Variants of a nanobody against a DUF2442 domain-containing protein

The target was a DUF2442 domain-containing protein from Eubacteriales.

Target sequence: MFYKVKEVQPLPAYHLLIRFVTGEYKQYHVAPLFEKWDIFKTLSSVKGLFEQVKVDAGGYGISWNDDIDLSCNELWENGTPIEPATADDLRTMQAACEEYAQSETVNHNGIN

Starting nanobody, numbered sequentially along the chain: EVQLVESGGGLVQAGGSLRLSCVASGIDLSDSLNAWYRQPPGNERDWVATIYEGATFYADSVKGRFTVSRDNAKNTLYLQMNSLEPEDTATYYCWDLNGNIWGQGTLVTVSS

The predicted pose of the binder on its target:
């Protein structure tokens, strides 16, 4: 049985927000994989790569590039449920974090 | 065991100040995103403040009055609350993204 992915969004600290075609949301922590698989370390060493994640055709997985991907069932089995309101807060913070990183010298402030 | 424990809540008059602490055990806060939330009596949990990689973010209702900080050596998250208003009355919770874990909360009551 395939728990197909509908959407994927990057979150801070190498987390992903996954929406499944069944309507369920999970967060998935990618950083622990850096210690298991050397290829995943590229996600932390190449600026901007982590944020380029996309859903694979048919929803059977997600990919960052031709070499780095995760299956939909891995995301389902090892993701943890997340409250929609918390996910909304994190999406807002991720957008602000991306803006901050592009500005490199700007000191941060609160959201707004 | 992974645990977040809030403290520092209490009764305070409007215009007063409090400092909340959240001590983490079994998990390291330093590489994560940490947030403060609050739940006013009879209402839903609302986001208050977030700290991630030295960047801080605040809800509009607390901006300029509250300051979130983290002491990585003590594995402790703080919320300094100044110019408190009766509307700040709530149970305050800390949350850690990497662990996807909440504390049990500390009650803040602001009297007029």
């Amino acid at each position: 049985m395939f728990y197909k992915v509908k959407e994927v969004q990057p979150l801070p600290a190498y987390h992903l927000l996954i929406r499944f075609v069944t309507g369920e949301y999970k967060q998935y922590h990618v950083a622990p994989l850096f210690e298991k698989w050397d290829i995943f370390k590229t996600l932390s060493s190449v600026k901007g790569l982590f944020e380029q994640v996309k859903v694979d055709a048919g929803g059977y997985g997600i990919s960052w590039n031709d070499d780095i991907d995760l299956s939909c069932n891995e995301l389902w089995e090892n993701g943890t449920p997340i409250e929609p309101a918390t996910a909304d807060d994190l999406r807002t913070m991720q957008a602000a974090c991306e803006e901050y990183a592009q500005s490199e010298t700007v000191n941060h402030n609160g959201i707004n | 065991e992974v645990q977040l424990v809030e403290s520092g809540g209490g009764l305070v008059q409007a215009g007063g100040s409090l400092r909340l602490s959240c001590v983490a055990s079994g998990i390291d806060l330093s590489d994560s995103l940490n947030a403060w939330y609050r739940q006013p009596p009879g209402n839903e949990r609302d986001w208050v403040a977030t700290i991630y990689e030295g960047a801080t973010f605040y809800a509009d209702s607390v901006k300029g009055r509250f300051t979130v900080s983290r002491d990585n050596a003590k594995n402790t998250l703080y919320l300094q609350m100044n110019s408190l208003e009766p509307e700040d009355t709530a149970t305050y919770y800390c949350w850690d993204l990497n662990g996807n874990i909440w504390g049990q909360g500390t009650l803040v009551t602001v009297s007029s």

All the structures and outcomes below were predicted by models, and none was checked by experiment.

1. With the starting nanobody as the template, the first variant changed Asn98 to Gly in CDR3. It came out far behind in the prediction. The asparagine had hydrogen-bonded to target His15 and lain against target His29, and the variant could not be placed reliably on the target. Glycine removes that amide and loosens the backbone, and either effect may have unsettled the loop.

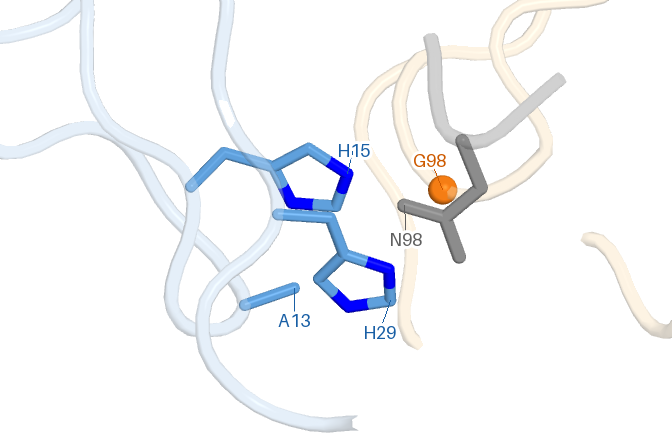
Asn98 to Gly near target Ala13, His15 and His29, with the old side chain gray, the new one orange and the target's residues blue. Throughout, dashed lines are the polar contacts of just the one model drawn; the description keeps to bonds found in a majority of the models.

2. Leu33 to Tyr in CDR1, together with Phe57 to Tyr in CDR2, was predicted to bind much worse than the template. Leu33 had sat against target Pro12, Leu90 and Met93, and Phe57 against target Ala96 and Cys97. No dependable binding mode emerged. Both swaps brought a hydroxyl to largely nonpolar surfaces, and the first added considerable bulk, but their effects could not be separated.

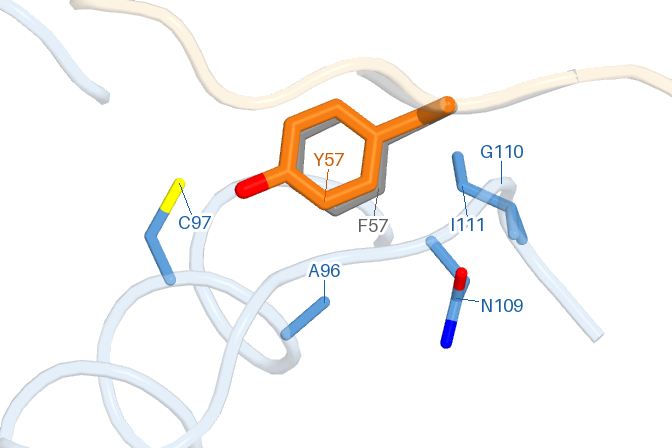
Phe57 to Tyr near target Ala96 and Cys97, with the variant laid onto the template's pose.

3. Swapping Asn100 to Thr in CDR3 left the variant plainly behind in the prediction. The asparagine had touched target Gln27 and hydrogen-bonded to target Thr80 and the backbone of Pro81. Threonine still touched Gln27 and Thr80, but its hydrogen bonding moved to Gln27. That exchange, or the branching close to the backbone, may have suited the site less well.

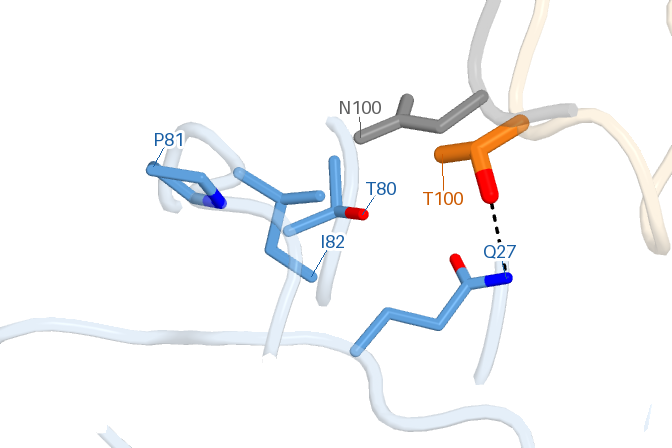
Asn100 to Thr among target Gln27, Thr80, Pro81 and Ile82.

4. A pair of CDR2 swaps, Tyr52 to Glu and Tyr58 to Met, fell far behind the template in the prediction. Tyr52 had covered target Pro12, Ala13 and Cys97 and hydrogen-bonded to the Ala13 backbone, whereas Tyr58 had no persistent contact with the target. The variant's placement was uncertain. Replacing a ring with a charged group on that nonpolar patch was the likelier cause, though neither swap was tried alone.

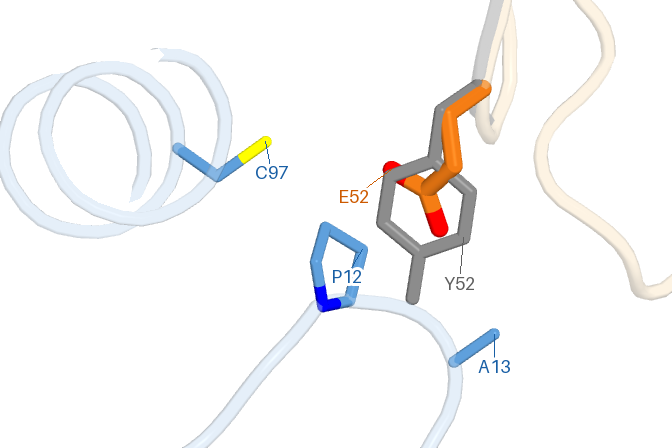
Tyr52 to Glu near target Pro12, Ala13 and Cys97, with the variant superimposed on the template's pose.

5. The next variant combined Phe57 to Trp in CDR2 with Leu97 to Tyr in CDR3, and its predicted binding was much worse. Leu97 had fitted among target Pro12, His15 and Leu90, with its backbone hydrogen-bonded to target Gln27, while Phe57 had rested on target Ala96 and Cys97. No convincing complex was found. Both replacements were larger, so crowding at either site was plausible.

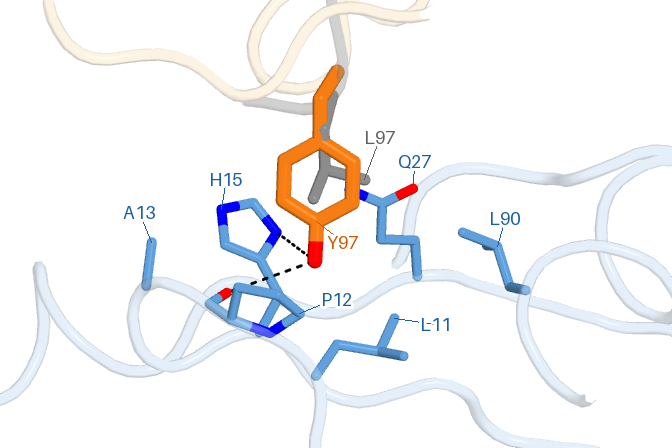
Leu97 to Tyr with target Pro12, His15, Gln27 and Leu90.

6. Ala55 to Thr, a single swap in CDR2, came out far behind in the prediction. The alanine had made no lasting contact with the target, yet the variant had no reliable docked position. The contacts did not explain this. A branched residue might have disturbed the turn between the binder's Tyr52 and Phe57, but that was only conjecture.

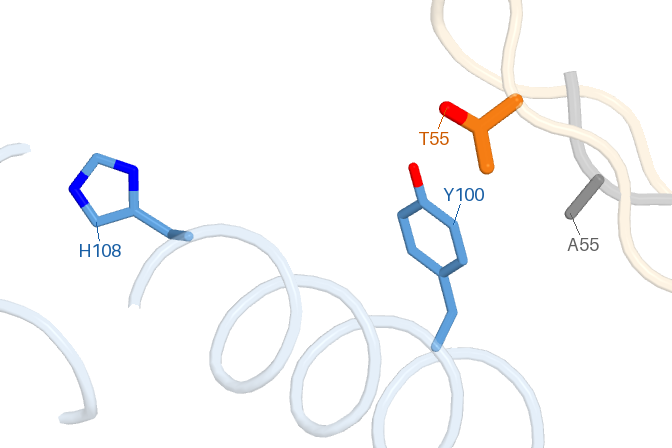
Ala55 to Thr, shown with target Tyr100 and His108.

7. Changing Leu33 to Gly in CDR1 and Leu97 to Phe in CDR3 gave a variant predicted to bind far worse. The two leucines had shared target Pro12 and Leu90, forming a small hydrophobic cluster across the interface, and the model could no longer settle on a complex. Glycine may have left a hole on one side, or the rigid ring may have crowded the other.

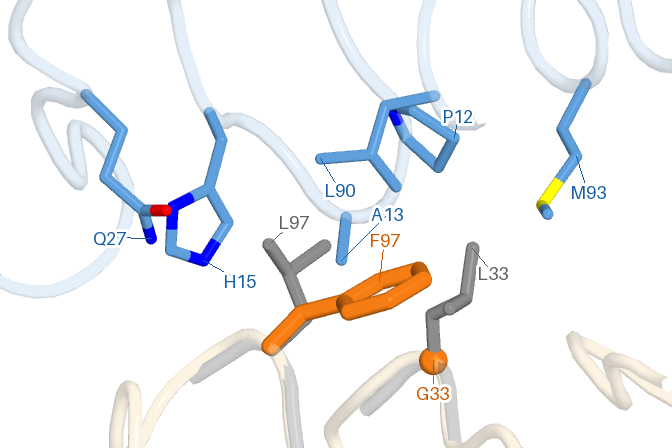
Leu97 to Phe and Leu33 to Gly around target Pro12, His15, Leu90 and Met93, with the variant laid onto the template's pose.

8. With Trp95 to Asn at the base of CDR3, the design dropped far behind in the prediction. The indole had lain on Thr86 and Leu90 of the target's helix, and without it no trustworthy pose remained. A small polar amide could hardly cover the same surface, so the loss of hydrophobic burial was the probable reason.

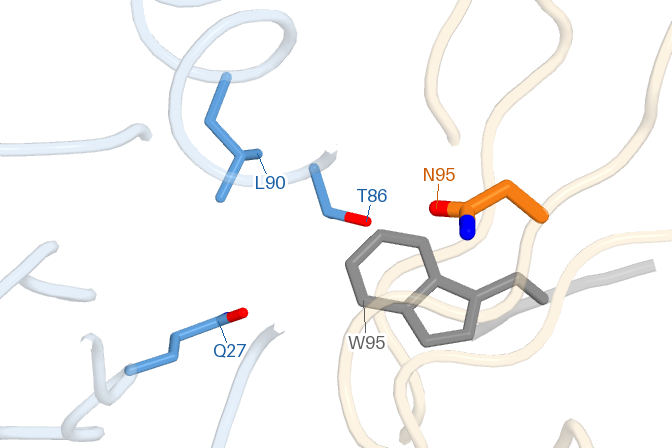
Trp95 to Asn beside target Gln27, Thr86 and Leu90.

9. Leu33 to Met in CDR1 and Thr50 to Met in CDR2 together came out about level with the template in the prediction. Met33 kept target Pro12 and Met93 but lost Leu90. Met50 retained the threonine's contact with target Met93 and extended to Cys97, while the binder's framework Tyr37 also picked up Met93. Flexible nonpolar chains seemed to be tolerated here without a net benefit, and the template stayed as it was.

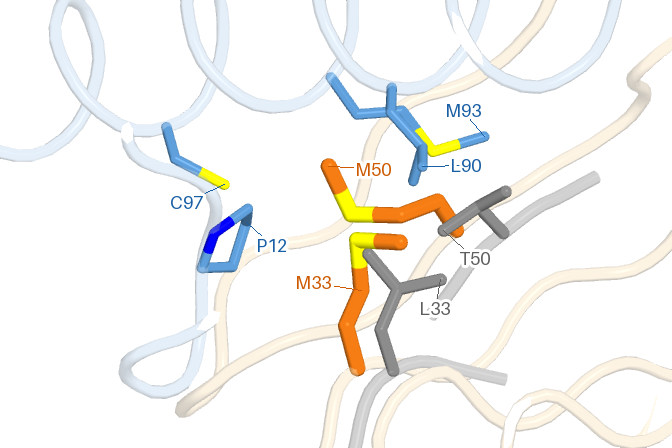
Leu33 to Met and Thr50 to Met against target Pro12, Leu90, Met93 and Cys97.

10. Tyr58 to Thr in CDR2, paired with Asn100 to Ala in CDR3, came out clearly ahead in the prediction. Neither residue at binder position 58 touched the target consistently. Ala100 gave up the asparagine's hydrogen bonds and its contact with target Gln27, and simply rested on target Thr80. Those bonds were therefore dispensable in this combination, perhaps because they had barely repaid the cost of stripping water from the amide. Neither swap could be credited alone, and both were carried into the new template.

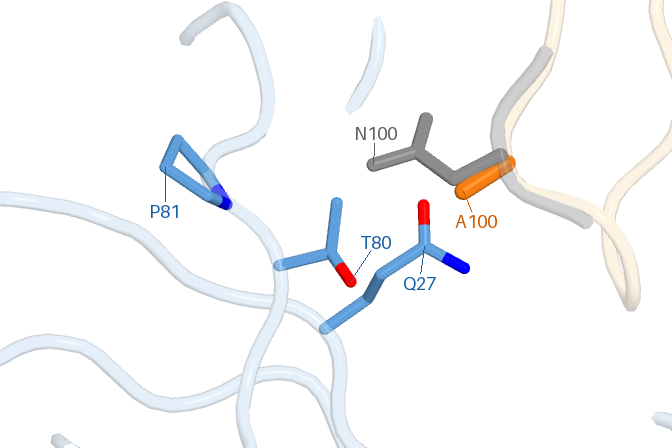
Asn100 to Ala near target Gln27, Thr80 and Pro81.

11. On that template, Leu97 to Met in CDR3 was predicted to bind far better. Methionine kept the contacts with target His15 and Leu90 and the backbone hydrogen bond to Gln27, but let go of Pro12, and the nanobody shifted on the target. Binder Leu33 now reached target Ala13, and binder Tyr37 moved its hydrogen bond from the side chain of target Asp89 to the backbone. Binder Tyr52 lost target Pro12 and its bond to the Ala13 backbone. The slender, unbranched chain probably allowed the whole face to seat more comfortably. This variant became the template.

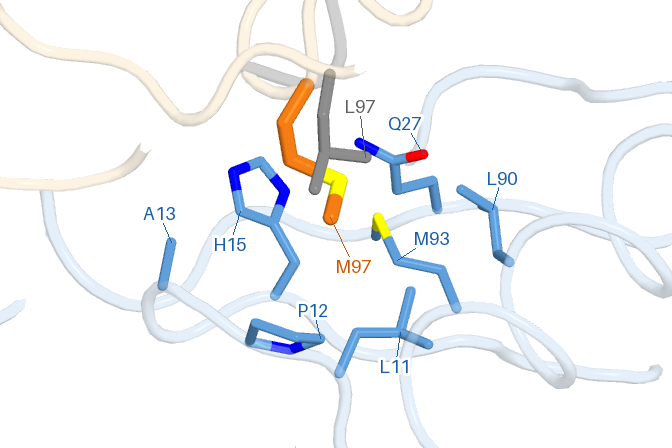
Leu97 to Met among target Pro12, His15, Gln27 and Leu90.

12. Leu33 to Met in CDR1 with Asn98 to Leu in CDR3 landed far behind the new template in the prediction. Leu33 had been touching target Pro12, Ala13 and Met93, and Asn98 had hydrogen-bonded to target His15. The variant found no well-defined pose. Leucine cannot make that side-chain bond, and the result echoed Gly98, whereas Met33 had been tolerated in an earlier setting. Suspicion thus fell mainly on binder position 98, without proof.

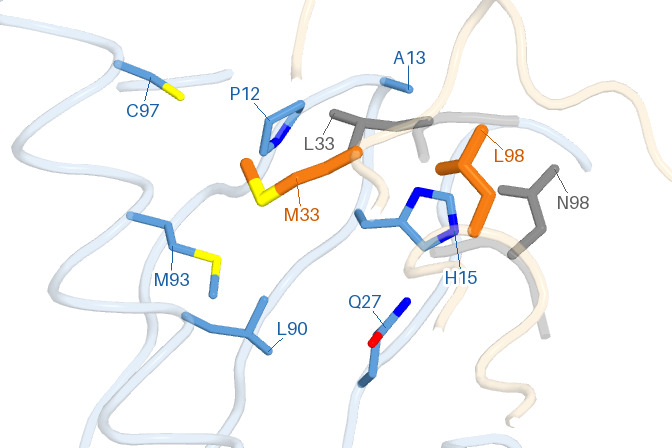
Leu33 to Met and Asn98 to Leu with target Pro12, Ala13, His15 and Met93.

13. A variant carrying Tyr52 to Ile in CDR2 and Ala100 to Ser in CDR3 was predicted to bind much worse. Ile52 touched target Pro12 as well as Ala13, and Ser100 traded the contact with target Thr80 for a hydrogen bond to the Pro81 backbone. The pose moved, bringing binder Phe57 onto target Met93 and drawing binder Leu33 off Ala13. At target Asp89, the backbone bond from binder Tyr37 and the packing of framework Arg45 both disappeared. The local gains apparently did not cover these losses, whichever swap caused them.

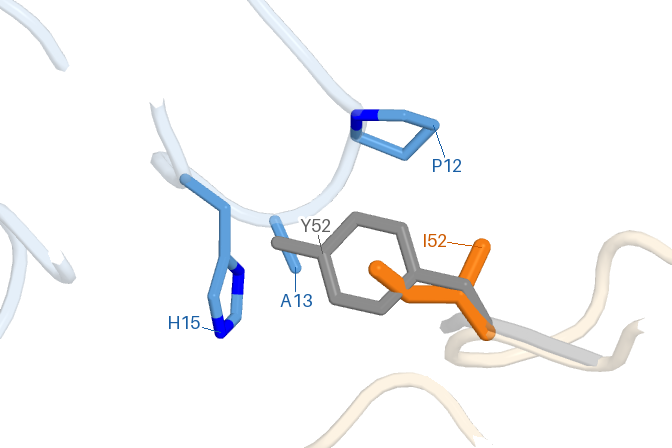
Tyr52 to Ile near target Pro12, Ala13 and His15, with the template laid onto the variant's pose.

14. Two CDR3 swaps, Met97 to Phe and Ala100 to Asn, put the design far behind in the prediction. The methionine had lain against target His15 and Leu90 and the alanine against target Thr80, but the variant could not be docked with any certainty. Asn100 had been compatible with a defined pose in the starting design, which made the new ring the stronger suspect.

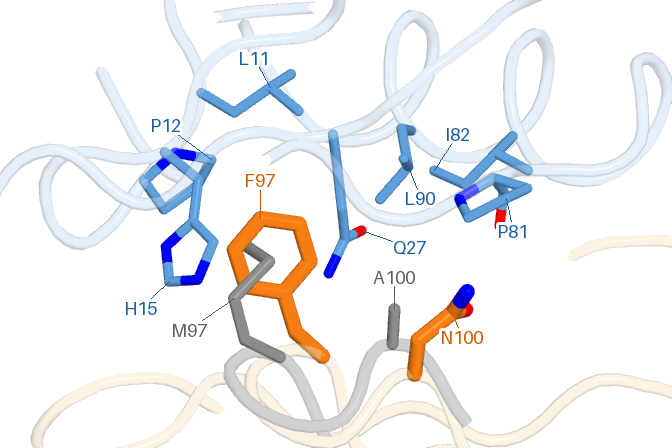
Met97 to Phe and Ala100 to Asn with target His15, Gln27, Pro81 and Leu90.

15. Met97 to Phe on its own was also predicted to bind far worse. Again no credible complex formed, so this CDR3 swap sufficed to undo the pose. Every variant with an aromatic residue here had behaved alike. The space by target His15 and Leu90 seemed to accept an aliphatic chain but not a ring, which might also have displaced the binder backbone from target Gln27.

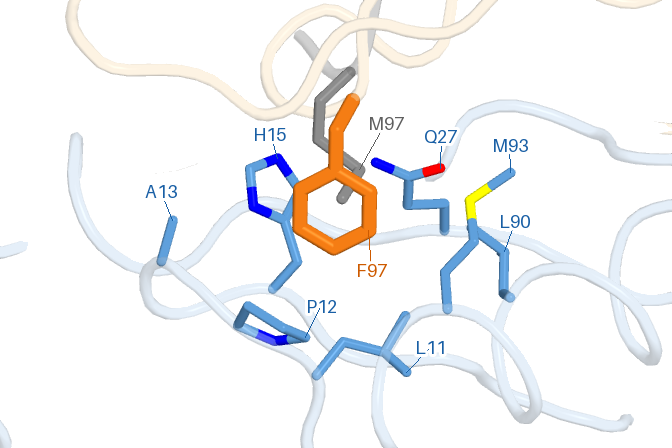
Met97 to Phe among target Pro12, His15, Gln27 and Leu90.

16. For Phe57 to Val in CDR2, the prediction placed the variant far behind the template. The ring had spanned target Cys97 and Tyr100, whereas valine reached only Ala96, and the nanobody shifted. Binder Tyr37 returned its hydrogen bond to the side chain of target Asp89 and gained Met93, and binder Tyr52 regained target Pro12. Meanwhile binder Leu33 lost target Ala13, and binder Arg45 no longer lay against Asp89. Valine was probably too short to brace this end of the helix.

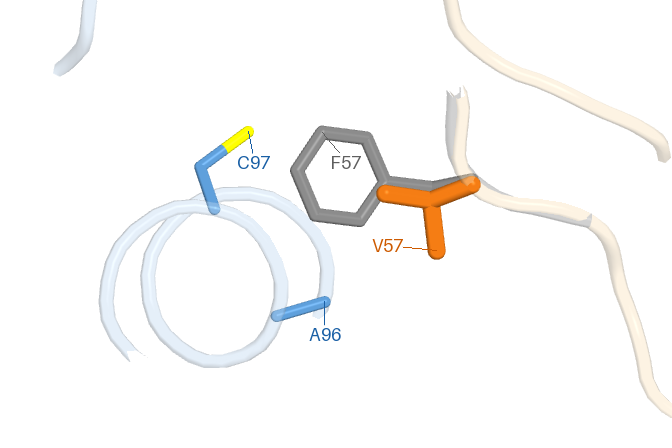
Phe57 to Val near target Ala96 and Cys97, with the template superimposed on the variant's pose.

The best design overall was variant 11, carrying Tyr58 to Thr, Leu97 to Met and Asn100 to Ala. It was predicted to bind far better than the starting nanobody, with a confidently modelled interface.

Final sequence: EVQLVESGGGLVQAGGSLRLSCVASGIDLSDSLNAWYRQPPGNERDWVATIYEGATFTADSVKGRFTVSRDNAKNTLYLQMNSLEPEDTATYYCWDMNGAIWGQGTLVTVSS

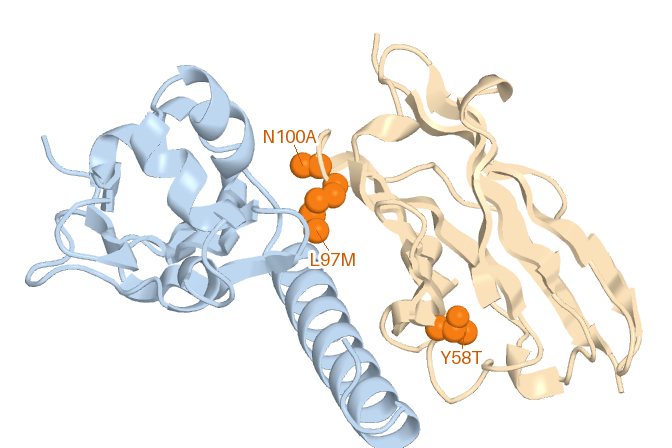
The whole final complex, with the target pale blue, the binder pale orange and the side chains that differ from the start as orange spheres.

The predictions favored a binder that covered the target's helix from Thr86 to Tyr100 with mostly nonpolar side chains. Binder Trp95 lay on target Thr86 and Leu90, Trp47 and Thr50 on Met93, and Phe57 on Cys97 and Tyr100. Binder Leu33 bridged target Met93 to Pro12 and Ala13, with Tyr52 alongside. Methionine was preferred at binder position 97, against target His15 and Leu90, with its backbone bonded to Gln27.

The favored polar contacts were specific. Binder Asn98 hydrogen-bonded to target His15, and the framework held the start of the helix, with Arg45 salt-bridged to target Asp89, Tyr37 bonded to that residue's backbone and Trp102 bonded to Thr86. At binder position 100, a small alanine against target Thr80 sufficed, at least in company with Thr58.

The predictions argued against a ring at binder position 97, against removing the amide at 98, and against shrinking Trp95 or Phe57 to the residues tried. They also disfavored threonine at 55 and 100 and, less certainly because the swaps came in pairs, replacing Tyr52, enlarging Phe57, or putting glycine or tyrosine at 33.